Q: The target is L-threonylcarbamoyladenylate synthase from Bacteroidota, possibly just one domain of it.

Target sequence: MKEIEILNNGGIILYPTDTIWGLGCDATNIKAIEKIISLKGRDSSKNLIILVSDIEMLENYIEFLPPQALTLLKQYETPLTIIYPKSKNLPSILSQDQSIGIRIPKHAYCQELIRNLKRPIVSTSANISKEPSPKSFKEISMEIKNGVDFIAEVEQEKESSQASSIFKITLEGETIQIR

Starting minibinder: SAAYLRGLSPEELLRVIKTLYRRLVRRIASSAEDDEEEERRLRQLGKILRKIIRIVRRARSRGGKGSDDDRDADEARARAYAAEFARIYREVVA

A: Every structure and effect discussed here is predicted, and none is measured.

Q: Evaluate the binder mutations R22N+S31A+E39K: is the predicted binder better, worse or equivalent?

A: Much worse, so the starting sequence remains the working design. R22, on the binder's first helix, forms a salt bridge with target E59. Loop residue S31 grazes target K74, and E39, on the second helix, grazes T71 and K74. The candidate cannot be placed reliably on the target. Losing the bridge or bringing a positive charge near K74 could hurt, but the mutations cannot be judged separately.

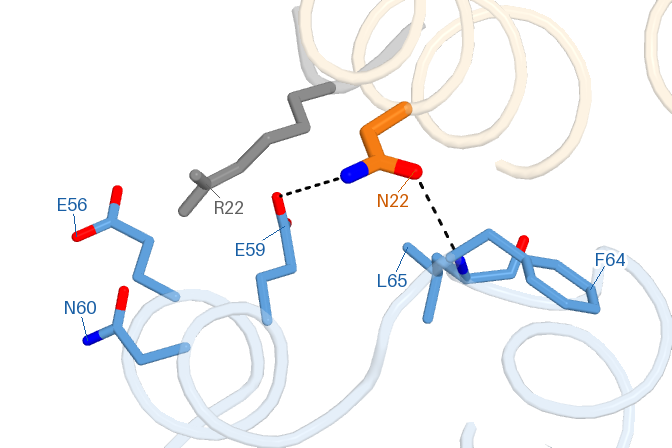
R22N near target E56, E59 and F64, with the old side chain gray, the new one orange and target residues blue. These views use one predicted model apiece and draw its polar contacts as dashes; the text counts only contacts that most of the models share.

Q: Does L42F reduce the binder's modelled hold on the target?

A: No, the modelled hold becomes firmer, and this candidate becomes the working design. On the second helix, L42 rests against target P67. Phenylalanine keeps that contact and also reaches target L70, while binder E39 gains a hydrogen bond to target T71. The larger ring probably covers this nonpolar patch more fully.

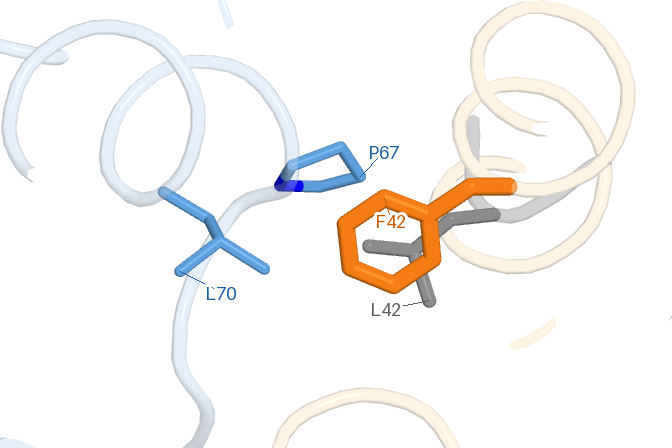
L42F beside target P67 and L70.

Q: What is the expected effect of Y21F+R26N+E39D on binding?

A: It is expected to diminish binding sharply. On the first helix, Y21 lies against target F64 and hydrogen-bonds to the backbone of L65, while R26 leans on target E56 and now pairs with E59. Binder E39 bonds to target T71. No dependable pose emerges for the candidate. Phenylalanine lacks the hydroxyl, asparagine lacks the charge and aspartate has less reach, so any of them could contribute.

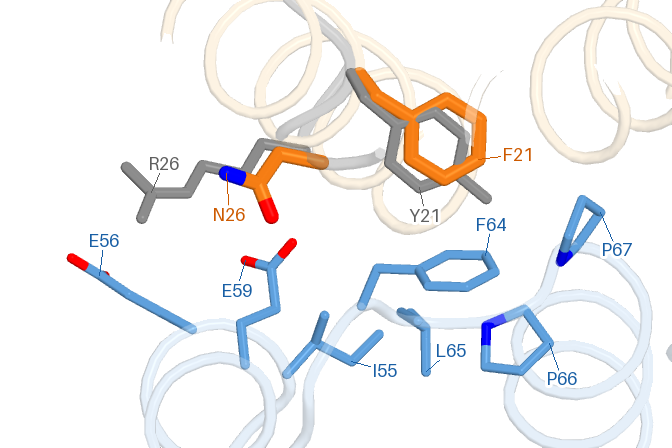
R26N and Y21F, overlaid on the earlier pose, near target E56, E59, F64 and L65.

Q: Could Y21L weaken the predicted interaction?

A: Yes, it likely weakens it greatly. This mutation alone leaves the binding arrangement uncertain. Leucine is hydrophobic, but offers neither an aromatic face to target F64 nor a hydrogen bond to the L65 backbone. The site seems to need tyrosine's ring, its hydroxyl or both.

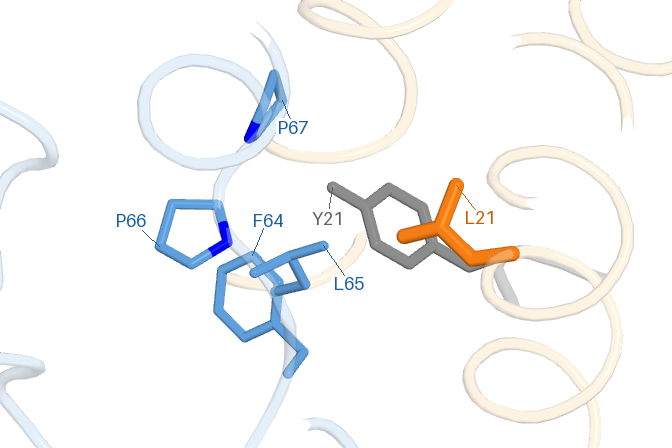
Y21L, overlaid on the earlier pose, beside target F64, L65, P66 and P67.

Q: What does Y21Q+R22W+I28L do to predicted binding?

A: It weakens it severely, and no convincing complex forms in the prediction. Besides Y21, the candidate replaces binder R22, now close to the like charge of target K88, and I28, which sits against target L70 and bonds to K74 through its backbone. Losing the tyrosine may be enough to explain this, so little can be said about the other mutations.

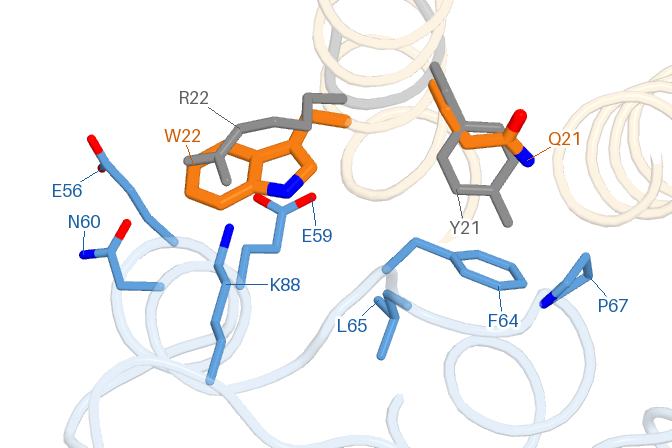
R22W and Y21Q, overlaid on the earlier pose, near target E59, F64, L65 and K88.

Q: Does the A29G variant retain less predicted affinity than the working design?

A: Yes, far less. A29, on the first helix, only brushes target I55, L70 and K74, yet with glycine the binder has no well-defined placement. Such light contacts hardly explain the loss. Glycine may loosen the helix next to I28, or the methyl group may fill a small but important space.

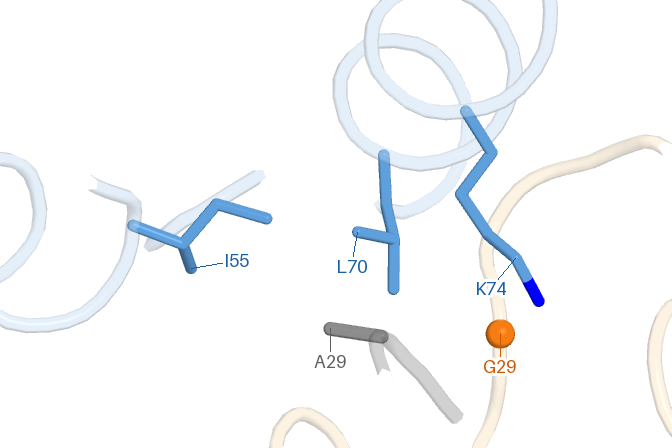
A29G, overlaid on the earlier pose, near target I55, L70 and K74.

Q: Evaluate F42Y+R43I+I53T: better, worse or equivalent in the prediction?

A: Much worse, with no reliable docking. All lie on the second helix: F42 covers target P67 and L70, R43 skims P67 and Q68, and I53 nestles against E63 and F64. Tyrosine and threonine each bring a hydroxyl into a nonpolar contact, which may be costly, though no mutation is isolated here.

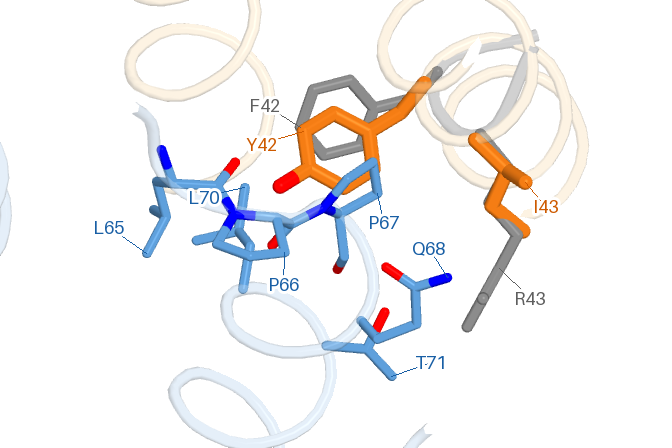
F42Y and R43I, overlaid on the earlier pose, near target P67, Q68 and L70.

Q: Does R22F+S31T+R50T reduce the modelled hold?

A: Yes, the modelled hold is reduced. Binder F22 settles against target E59 and F64, without arginine's charge near K88, and T31 keeps the backbone hydrogen bond that S31 now makes to target K74. On the second helix, R50 lies along target F64, which the shorter threonine scarcely reaches. That thinner contact is a plausible cause, but remains an inference.

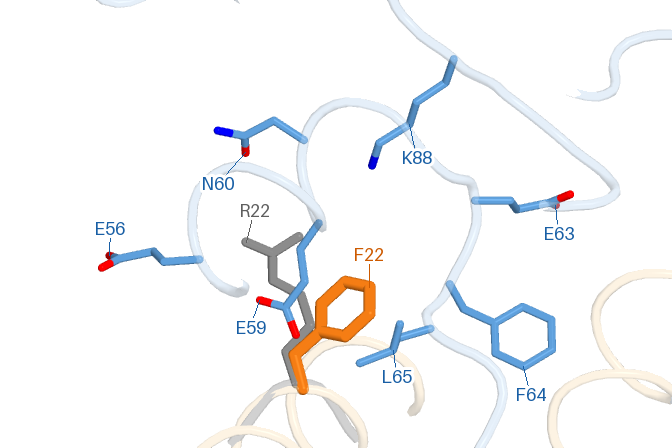
R22F near target E59, F64 and K88.

Q: What effect on binding is expected from I28S+R43L+I53Y?

A: Binding is expected to fall steeply, and the candidate's position is unresolved. Serine at binder position 28 offers target L70 little nonpolar surface, and tyrosine may be too bulky where I53 meets target E63 and F64. R43 makes only glancing contact, so it is a less obvious suspect.

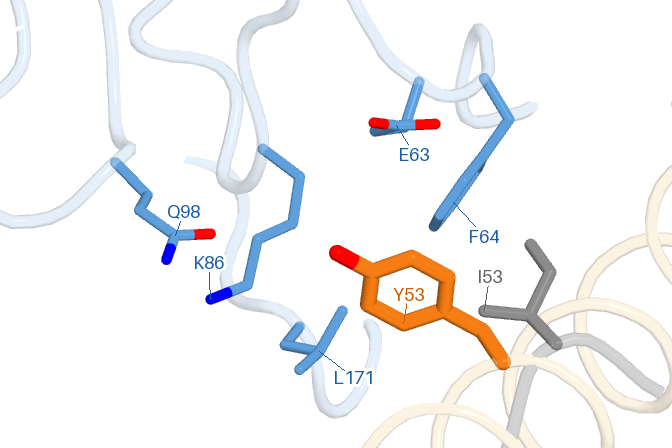
I53Y near target E63, F64 and K86.

Q: Could I28D+E39Y+R50Y weaken the predicted interaction?

A: Yes, it likely weakens it drastically, leaving no trustworthy pose. Aspartate puts a charge where binder I28 meets the hydrophobic target L70. The tyrosines replace E39, which bonds to target T71, and R50, which flanks F64, with rigid, bulky rings. Their separate effects are unknown.

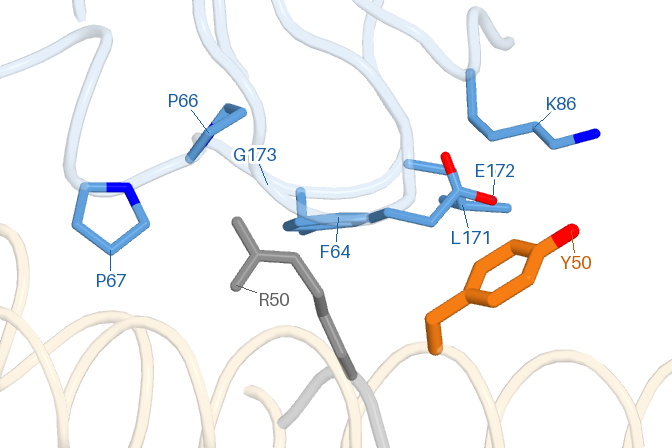
R50Y near target F64, P66, L171 and E172.

Q: What does I28R do to predicted binding?

A: It weakens it greatly. The binder's backbone hydrogen bond to target K74 survives, but the side-chain contact with target L70 disappears. Arginine may also be unwelcome near the positive K74. The backbone bond is evidently insufficient, and the position appears to need isoleucine's compact, nonpolar shape.

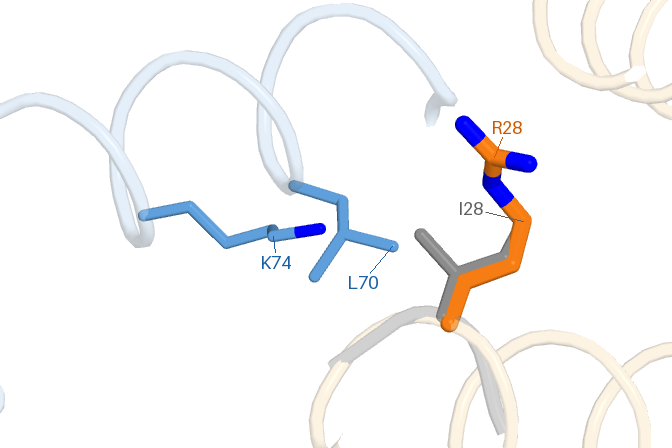
I28R beside target L70 and K74.

Q: Does R22K+V25K+R26Q retain less predicted affinity than the working design?

A: Yes, much less, and the prediction cannot settle on a placement. Binder V25, on the first helix, lightly touches target I55, E59, L65 and L70, a mostly hydrophobic setting that probably suits lysine poorly. R26Q also removes the charge that pairs with target E59. R22K keeps its charge and looks milder, but is not tested alone.

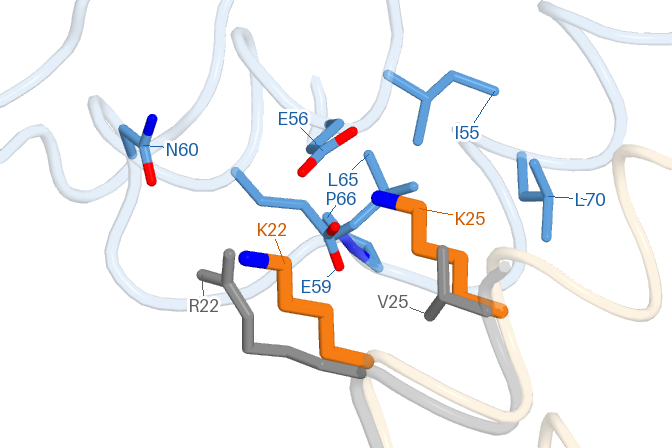
R22K and V25K, overlaid on the earlier pose, near target I55, E59, L65 and L70.

Q: Evaluate L49S: is the predicted binder better, worse or equivalent?

A: Far worse. On the second helix, serine still touches target F64, as leucine does. Binder V25 gains contact with target L65, while I53 loses its contact with target E63. These shifts only partly explain so large a drop. A small polar residue probably shields the F64 ring poorly and may give the binder's helices less support.

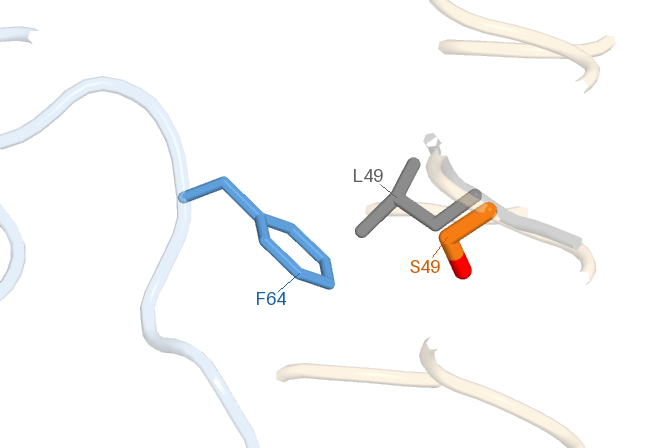
L49S beside target F64.

Q: Does K18L+R22Q+R43E reduce the modelled hold?

A: No, the modelled hold is about the same, and the working design stays. On the first helix, K18 grazes target E63, and leucine grazes both E63 and F64. Binder Q22 rests against target E59 with no charge to oppose K88, and E43 still skims target P67. These positions appear tolerant, although gains and losses could be cancelling.

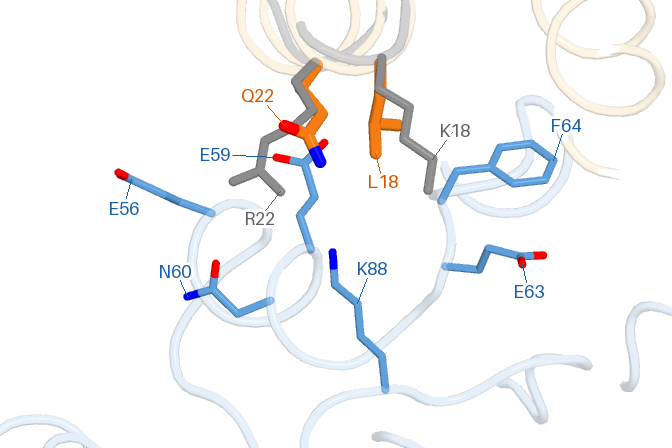
R22Q and K18L near target E59, E63, F64 and K88.

Q: What is the expected effect of E39N+R43N+R50H?

A: It is expected to diminish binding. Binder N39 loses the hydrogen bond to target T71 and makes no lasting contact, while N43 still brushes target P67. H50 stays against target F64 and adds a hydrogen bond to the L171 backbone, and binder R22 regains its salt bridge with target E59. Those gains do not compensate, perhaps because the T71 bond matters more.

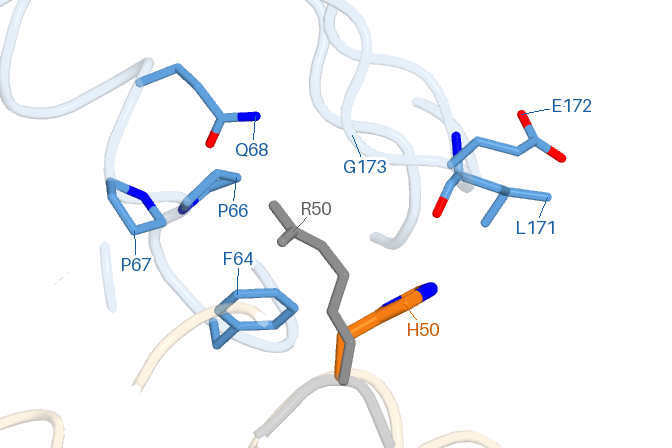
R50H near target F64, L171 and E172.

Q: Could K47A+R54Q+R57M weaken the predicted interaction?

A: Unlikely; it should strengthen it, and this candidate becomes the working design. On the second helix, positions 47 and 54 make no lasting target contact before or after. R57 pairs with target E63 but also sits near the positive K86. Methionine only grazes E63, and binder K18 takes over the salt bridge, though close to target K88. Relieving repulsion from K86, or lowering the binder's positive charge generally, may help, but the credit belongs to the set.

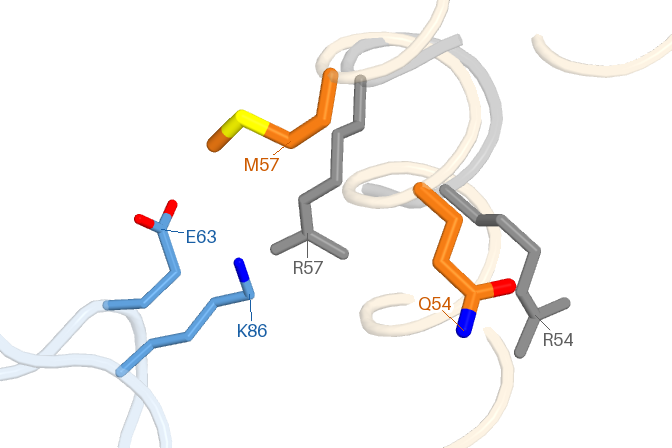
R57M and R54Q with target E63 and K86.

Q: What does I88V do to predicted binding?

A: Nothing notable; it holds steady, and the mutation is not kept. Position 88 is on the binder's third helix, where neither residue makes lasting contact with the target. Trimming a methyl group there appears to be tolerated.

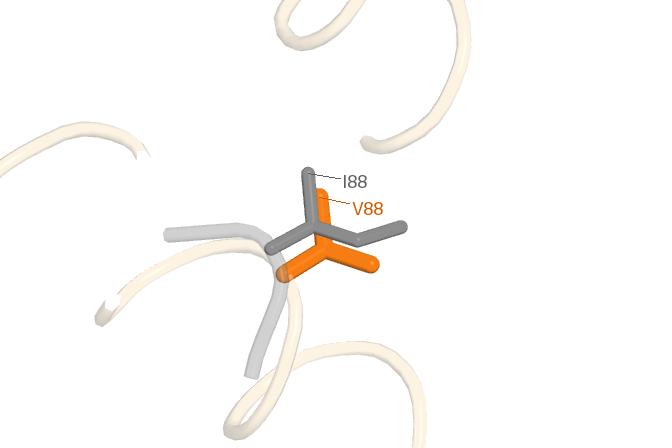
I88V, with no target residue close enough to be drawn.

Q: Does Y21N+K51Q+I53V retain less predicted affinity than the working design?

A: Yes, far less, with no credible pose. Asparagine lacks the ring and reach with which binder Y21 engages target F64 and L65, and valine shortens the side chain facing target E63 and F64. Binder K51, on the second helix, has no stable target contact. As with Y21L, losing the tyrosine could be sufficient.

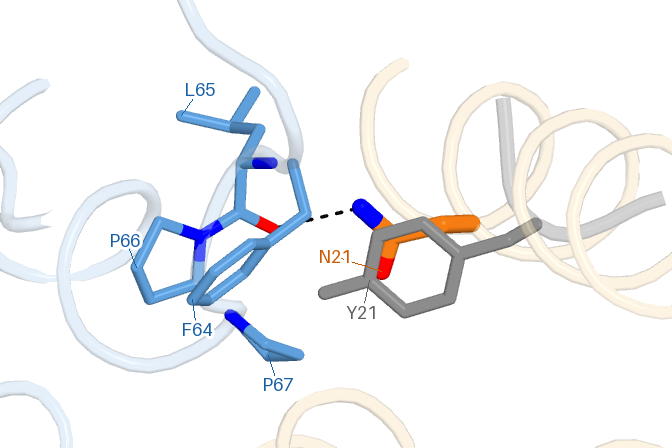
Y21N, overlaid on the earlier pose, beside target F64, L65, P66 and P67.

Q: Which design is best overall?

A: The one carrying L42F+K47A+R54Q+R57M. It is predicted to bind far better than the starting design, with a confidently modelled interface.

Final sequence: SAAYLRGLSPEELLRVIKTLYRRLVRRIASSAEDDEEEERRFRQLGAILRKIIQIVMRARSRGGKGSDDDRDADEARARAYAAEFARIYREVVA

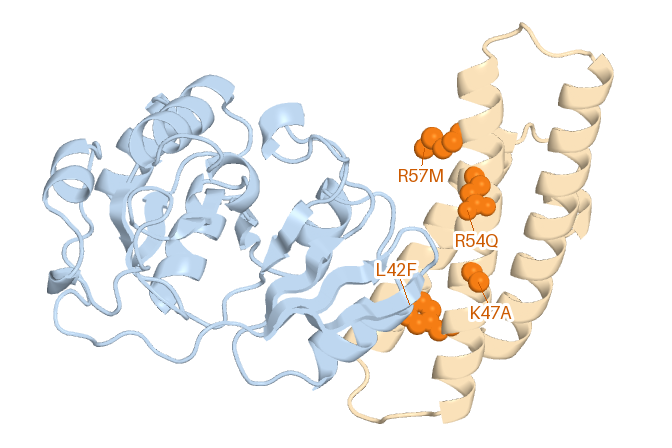
The final complex, with the target pale blue, the binder pale orange and side chains that differ from the start as orange spheres.

Q: What does this target want from a binder?

A: The predictions favor nonpolar cover for two neighboring patches. Around target F64, they favor tyrosine at binder position 21, also bonding to the L65 backbone, and leucine at 49. At target P67 and L70, they favor phenylalanine at 42 and isoleucine at 28, with alanine kept at 29. Single mutations support each of these choices.

Evidence from combined mutations, which is less certain, favors keeping binder V25, R50 and I53, along with R26 for target E59 and E39 for target T71. It also favors neutral residues at 47, 54 and 57, leaving binder K18 to pair with target E63. Binder positions 18, 22, 43 and 88 appear to allow some variation.

The changes to avoid are replacing Y21, putting glycine at 29, and introducing charged or small polar side chains where the binder's hydrophobic residues meet target F64 and L70.